Designing a minibinder against a DUF7689 protein

The target was a DUF7689 domain-containing protein from Burkholderiaceae, or possibly one domain of it. Its binding site took in the N-terminal loop and helix, a nearby strand and the loop following that strand.

Target sequence: MLYTAQQLERIYQGFPNINKIRFQITSPPTPVYNCIAWAATQNDVWWWPSADYYWPEGLPLNDESIANFTAAFATLGYSPCQSGELEEGYEKVVLYSAGGLVKHMARQLKNGGWTSKLGQAFDVSHGTDACLSGNIYGACTHYLRRKSNPANLSGAQPVSGVQPVSSVTH

Starting sequence of the 81-residue minibinder: MKLLFKIKFKKYNVYKFESEAGHLLLVIRYKENQLPLFPKKEDIKTKKGVRKLLKKMYKEIDKQFKLLEKIDKKWEKKKKQ

A model of the two together, with the target as the first chain:
Amino acid sequence: MLYTAQQLERIYQGFPNINKIRFQITSPPTPVYNCIAWAATQNDVWWWPSADYYWPEGLPLNDESIANFTAAFATLGYSPCQSGELEEGYEKVVLYSAGGLVKHMARQLKNGGWTSKLGQAFDVSHGTDACLSGNIYGACTHYLRRKSNPANLSGAQPVSGVQPVSSVTH
Amino acid sequence: MKLLFKIKFKKYNVYKFESEAGHLLLVIRYKENQLPLFPKKEDIKTKKGVRKLLKKMYKEIDKQFKLLEKIDKKWEKKKKQ
């Protein structure tokens, strides 16, 4: 499947801050997983806080708050941190939000760039998190981190709200 | 993405990558534009296979890059206004 000029034009119109040289489509389109699952390094399920999708047991449904998404990713060993800057020994994700509601997520790559999924479309790599900020996804407002290749510090407690990074897992 | 190899095909630079999810793709580049192609794995095992595939697709590839150039000109004109 060759992507078309028209498909790229639609993406660039939706995300006017994309740098075309640092942006790459990295998968065929698929409805099997969403951006939340992809940030969790999964490609076989949708993650969303509703009854129709996967959401960690015991966490609220129909709740799109920063706190709920932070708690969901705490089950994967993530805890809040202050920035998306590359930190040796850590992996990061970012929450895009508007009005306190999560709209999108991306996962940091080893080179300090980012990957995410554009809804039901495809995986992308994008050189900065901010390049997908705008009217569709809001702003990059919250960052979470975990140790690379740890025994997974399963966050047993939800992280409530936005907190300064103090490493809640230690 | 992991670069597996690069070739030149007519005016295009063509890169074979493996994505994090294990997808094999070709990225076709010319000037400031690029398009991804997701082919069958067997069609792109070798540089010769890639050249054969691109030869079959050349008209469509060239059409898309001409359209991309038109889109770029529209955006430059719109920014000046």

Every structure and effect on binding reported here came from computation, not experiment. Each mutant was compared with the parent sequence, meaning the best design up to that point. Mutations came in pairs, so their separate contributions could only be inferred. Residues belong to the binder unless assigned to the target.

1. The first mutant had methionine in place of Pro39, in a loop, and phenylalanine in place of Ile61, in helix 2. The old residues grazed target Met1 and Leu2, respectively. When introduced into this binder, the pair greatly impaired predicted binding and was dropped. Phe61 packed against target Leu2, while Met39 remained peripheral. These contacts did not explain the loss; the loop may have needed proline's rigidity, or the ring may have crowded the binder's fold.

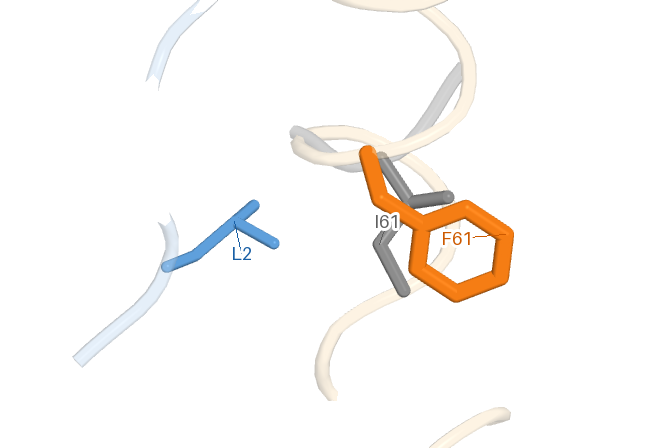
Phenylalanine in place of Ile61 beside target Leu2, with the old side chain gray, the new one orange and the target blue. The close-ups each come from a single predicted structure, whose polar contacts are dashed; some don't hold up in repeat predictions, and the text doesn't count them.

2. Tyrosine was put in place of both Leu4, which had no lasting target contact, and His23, which lay against target Ser27 and Pro28. For predicted binding, the pair was beneficial, and this mutant became the parent sequence. Tyr4 stayed off the interface, and Tyr23, in strand 3, kept histidine's partners. Glu20 gained packing against target Trp38, while binder Met1 left target Gln24. The larger ring may have covered the target's proline better.

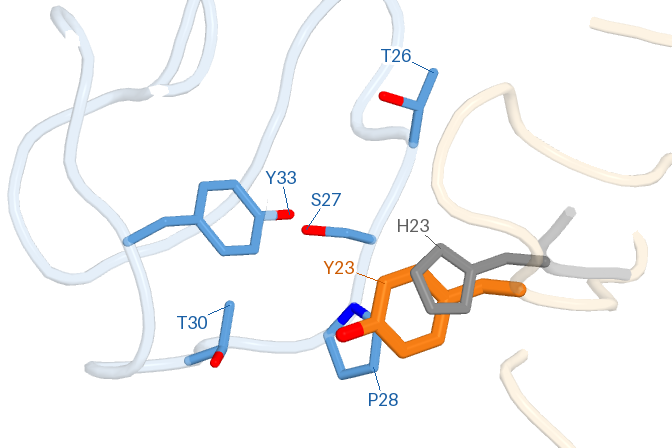
Tyrosine in place of His23, with target Thr26, Ser27 and Pro28.

3. Next came phenylalanine in place of Leu25 and serine in place of Pro36. Leu25 had brushed target Ile25 and Thr26; Pro36, in strand 4, had packed against target Tyr3 and Ile25 and shared a backbone hydrogen bond with that tyrosine. Our calculations indicated that the pair favored complex formation, and both mutations were kept. Phe25 rested on target Thr26. Ser36 gave up packing against target Tyr3 but preserved the backbone bond and added a hydrogen bond to the backbone of target Ile25. Fuller packing, the new bond or both probably helped.

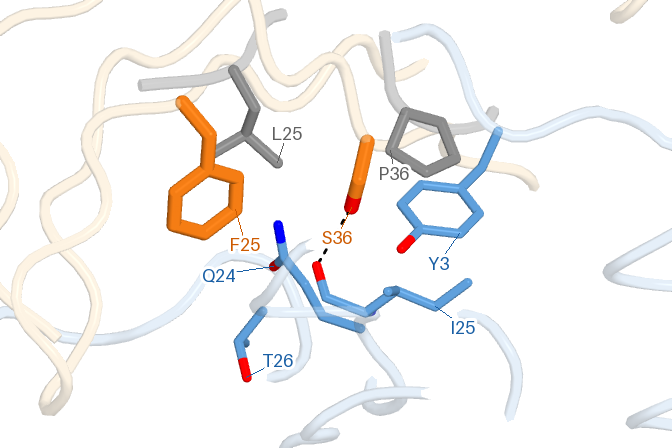
Serine in place of Pro36 and phenylalanine in place of Leu25, with target Tyr3, Ile25 and Thr26.

4. This mutant carried leucine in place of Glu20 and methionine in place of Leu67. Glu20, in a loop, had touched target Trp38 and formed a salt bridge with target Arg107; Leu67, in helix 2, had met target Ala5. The computed verdict was essentially unchanged binding, so the parent sequence stood. Both new residues maintained the packing, suggesting that the lost salt bridge contributed little or was compensated.

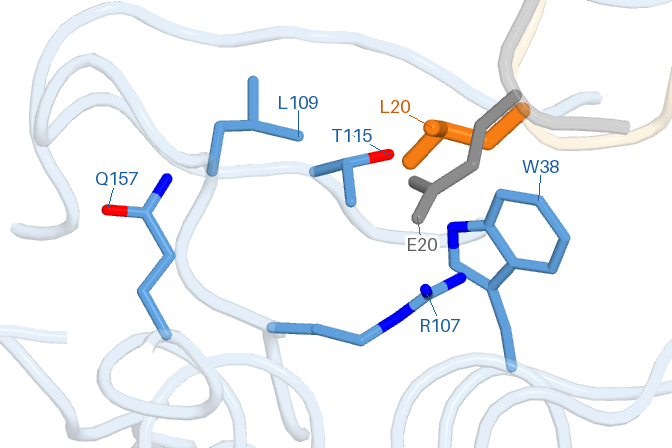
Leucine in place of Glu20, with target Trp38, Arg107 and Leu109.

5. Threonine in place of Ala21 accompanied glycine in place of Phe38. Ala21 had touched target Trp38, while Phe38 had spanned target Tyr3, Thr26, Ser27 and Pro28 and bonded backbone to backbone with target Met1. Judged against the parent sequence, the pair conferred diminished predicted binding and was discarded. Thr21 kept its contact, but Gly38 retained only the backbone bond, and Ser36 lost its bond to target Ile25. Removing the ring likely left a gap in the interface.

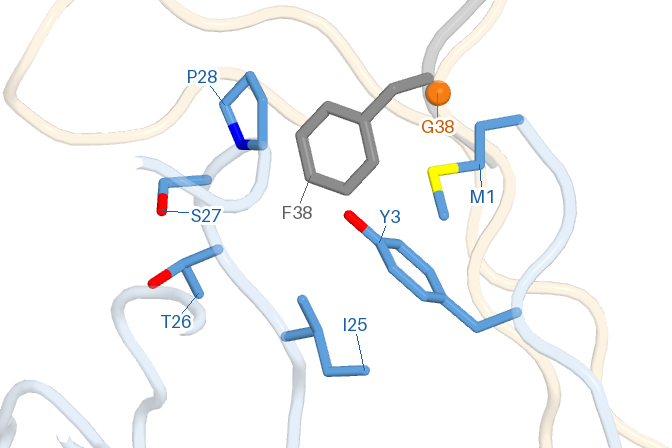
Glycine in place of Phe38, with target Met1, Tyr3 and Ile25 through Pro28.

6. Glutamate went in place of Phe17, which lacked a stable target partner, and glutamine in place of Phe25, which covered target Thr26. Had the binder taken on this pair, the expected result would have been a large loss of binding, so it was rejected. Both new residues hydrogen-bonded to target Gln24, and Gln25 also to the backbone of target Ile25, but the packing against target Thr26 vanished. The new bonds probably could not repay the costs of losing aromatic packing and stripping water from polar groups.

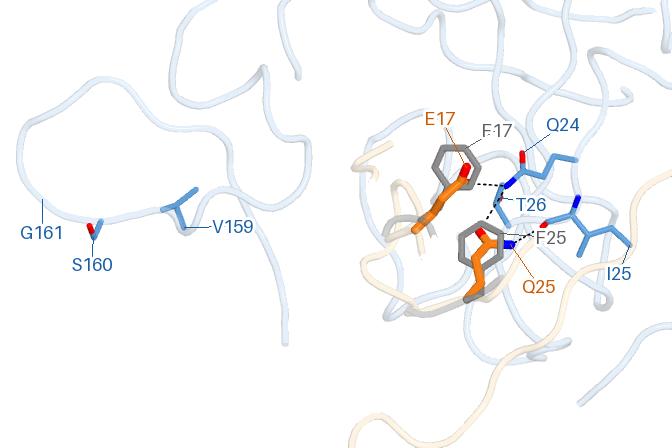
Glutamine in place of Phe25 and glutamate in place of Phe17, with target Gln24, Ile25 and Thr26.

7. Aspartate in place of Glu20 was paired with tyrosine in place of Ile71. Glu20 had engaged target Trp38 and Arg107, and Ile71 had leaned on the target helix at Ala5 and Glu9. When introduced, these mutations had no clear effect on predicted binding and were not retained. Both positions kept their partners, although Lys74 lost its salt bridge with target Glu9. The shorter acid and the larger ring were apparently accommodated.

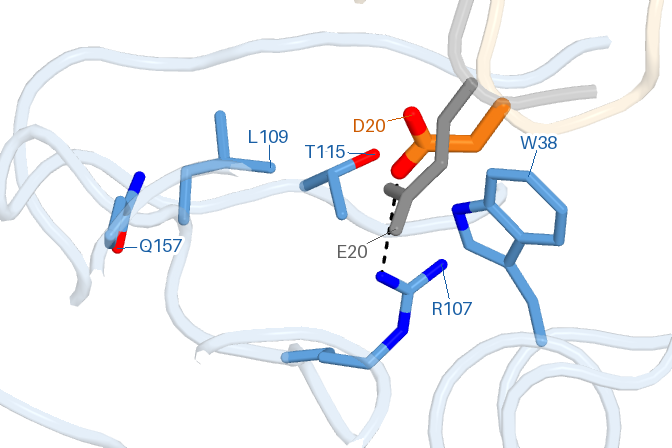
Aspartate in place of Glu20, with target Trp38 and Arg107.

8. Arginine was tried in place of Lys6, a strand 1 residue without persistent target contact, along with proline in place of Glu60, which skimmed target Leu2. For modelled binding, the pair was roughly neutral, and the parent sequence remained. Neither position gained contacts, though Ile61 settled against target Leu2. Proline usually disturbs a helix, and the contacts did not show why it was tolerated here.

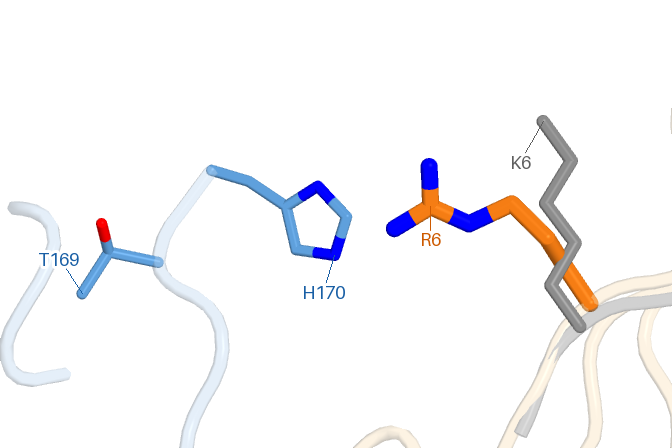
Arginine in place of Lys6, with target Thr169 and His170.

9. This mutant had aspartate in place of Ser19, which touched target Thr26, and lysine in place of Glu20, the partner of target Trp38 and Arg107. Our calculations indicated that the pair strongly disfavored complex formation, and it was set aside. Asp19 kept its packing but sat near target Asp123, while binder Lys20 lost glutamate's interactions and faced target Arg107. Repulsion between like charges was the likely cause, since merely removing the salt bridge had been tolerated in mutant 4.

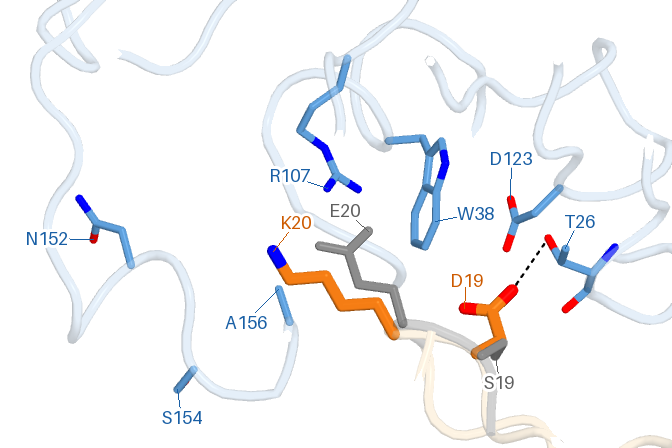
Lysine in place of Glu20 and aspartate in place of Ser19, with target Thr26, Trp38, Arg107 and Asp123.

10. Phenylalanine in place of Tyr15 came with isoleucine in place of Ser36. Tyr15 had made no regular target contact, whereas Ser36 had bonded to the backbones of target Tyr3 and Ile25. The predicted verdict was sharply reduced binding, and neither mutation was kept. Ile36 packed against both target residues but lost the bond to target Ile25, suggesting that a small hydrogen-bond donor suited this spot better than hydrophobic bulk. Phe15 remained off the interface, though an effect on the fold was possible.

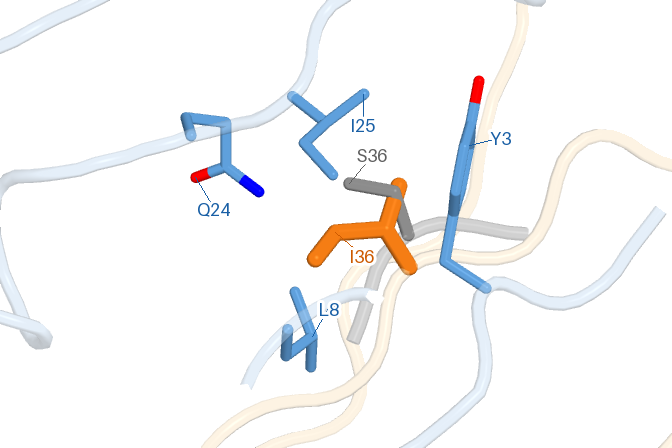
Isoleucine in place of Ser36, with target Tyr3, Leu8 and Ile25.

11. Strand 4 received asparagine in place of Gln34, which bonded to the backbone of target Phe23, and phenylalanine in place of Leu37, which touched target Leu2. Judged against the parent sequence, the pair conferred improved predicted binding and was carried forward. Asn34 bonded to the backbones of both target Lys20 and Phe23, Phe37 covered target Met1 and Leu2, and Leu35 gained contact with target Leu8. The shorter amide may have fitted the backbone better, while the ring may have buried more nonpolar surface.

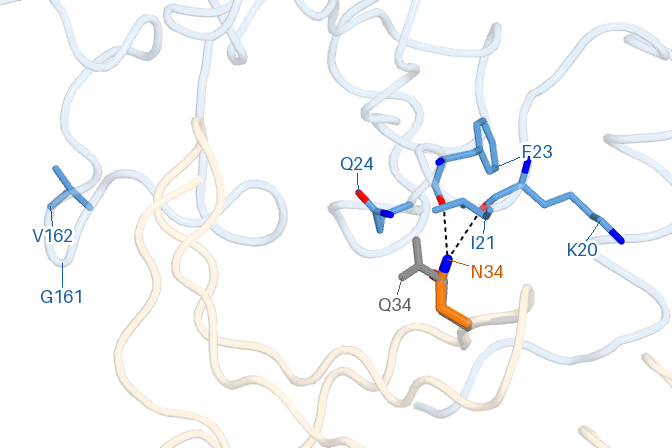
Asparagine in place of Gln34, with target Lys20, Ile21 and Phe23.

12. Helix 2 received glutamate in place of Leu67, which rested on target Ala5, and aspartate in place of Glu76, which had no consistent target partner. Had the binder adopted them, the expected result would have been little change in binding, so the parent sequence stood. Glu67 only grazed target Ala5, and Asp76 remained unengaged, implying that leucine's contact was dispensable.

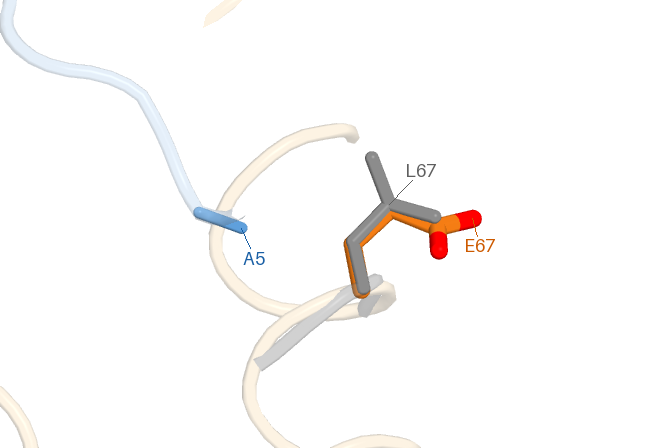
Glutamate in place of Leu67, with target Ala5.

13. Histidine was put in place of Asn33, which brushed target Lys20, and isoleucine in place of Leu67, against target Ala5. When introduced, the pair left predicted binding about the same and was not kept. His33 packed against target Tyr12 and Lys20 and hydrogen-bonded to that tyrosine, Glu32 and Asn34 gained bonds to the backbone of target Ile21, and Ile67 preserved leucine's contact. Why the added contacts brought no benefit was unclear.

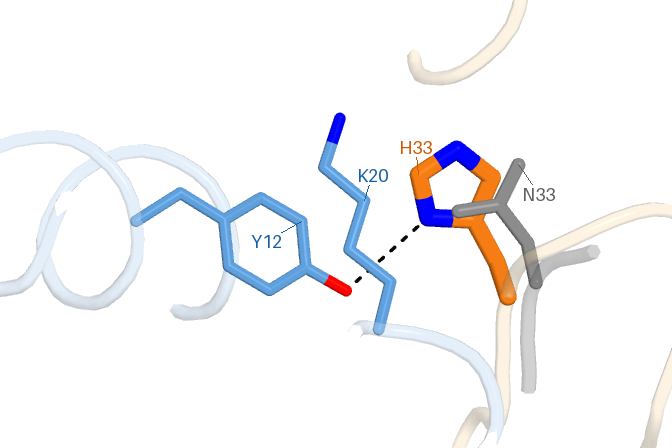
Histidine in place of Asn33, with target Tyr12 and Lys20.

14. Aspartate in place of Ser36 was combined with valine in place of Pro39. Ser36 had bonded to target Tyr3 and Ile25, while Pro39 had scarcely reached target Met1. For predicted binding, the pair was severely detrimental and was discarded. The mutant could not be placed reliably on the target, so its contacts were unknown. A carboxylate cannot donate serine's hydrogen bond and is costly to bury, but losing Pro39, as in mutant 1, may also have mattered.

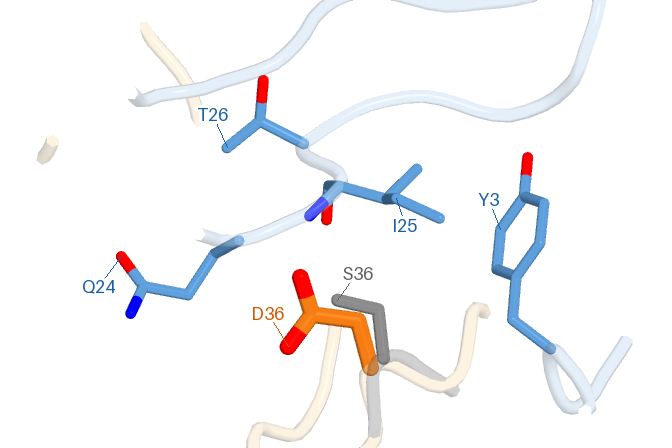
Aspartate in place of Ser36, overlaid on the parent's pose, with target Tyr3 and Ile25.

15. Serine in place of Glu20 accompanied tryptophan in place of Phe38. In this parent, Glu20 lay against target Trp38 and Leu109, and Phe38 still covered target Tyr3 and Thr26 through Pro28 while bonding to target Met1. Our calculations indicated that the pair strongly disfavored complex formation, and it was rejected. Ser20 made no lasting contact. The new tryptophan kept the packing and reached target Ile25 but lost the backbone bond, and Ser19 disengaged from target Thr26. An oversized ring may have displaced the strand, with the smaller serine loosening the loop.

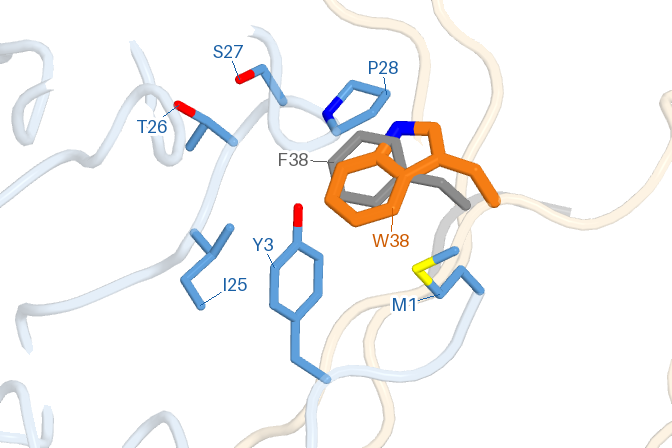
Tryptophan in place of Phe38, with target Met1, Tyr3 and Ile25 through Pro28.

The best design was mutant 11, which had accumulated Tyr4, Tyr23, Phe25, Asn34, Ser36 and Phe37. Its predicted binding was far better than that of the starting sequence, and its interface was modelled with confidence.

Final sequence: MKLYFKIKFKKYNVYKFESEAGYLFLVIRYKENNLSFFPKKEDIKTKKGVRKLLKKMYKEIDKQFKLLEKIDKKWEKKKKQ

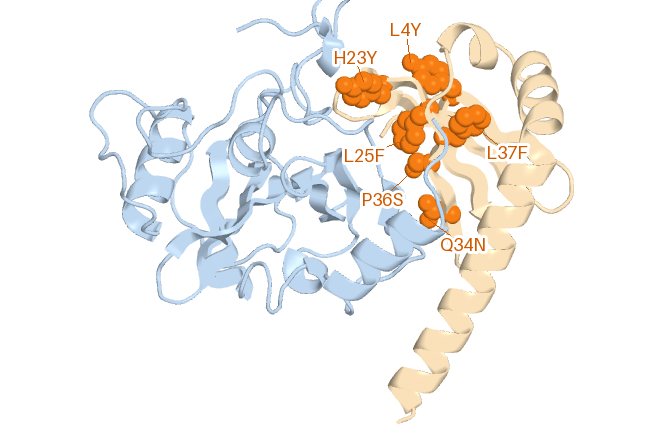
The final complex, with the target pale blue, the binder pale orange and side chains changed from the start as orange spheres.

Overall, the predictions favored a strand 4 that combined hydrogen bonds to the target's backbone with well-fitted rings: a short amide at binder position 34, a small hydroxyl at 36 and phenylalanines at 37 and 38. They also favored aromatics at 23 and 25 against target Thr26 through Pro28, and accepted either an acid or leucine at position 20 against target Trp38. Helix 2 lay along the target's N-terminal helix and tolerated variation at 67 and 71.

Within the limits of paired mutations, the predictions argued against like charges near target Arg107 and Asp123, polar replacements for Phe17 and Phe25, bulk or charge at 36, a much smaller or larger residue at 38, and possibly the loss of Pro39.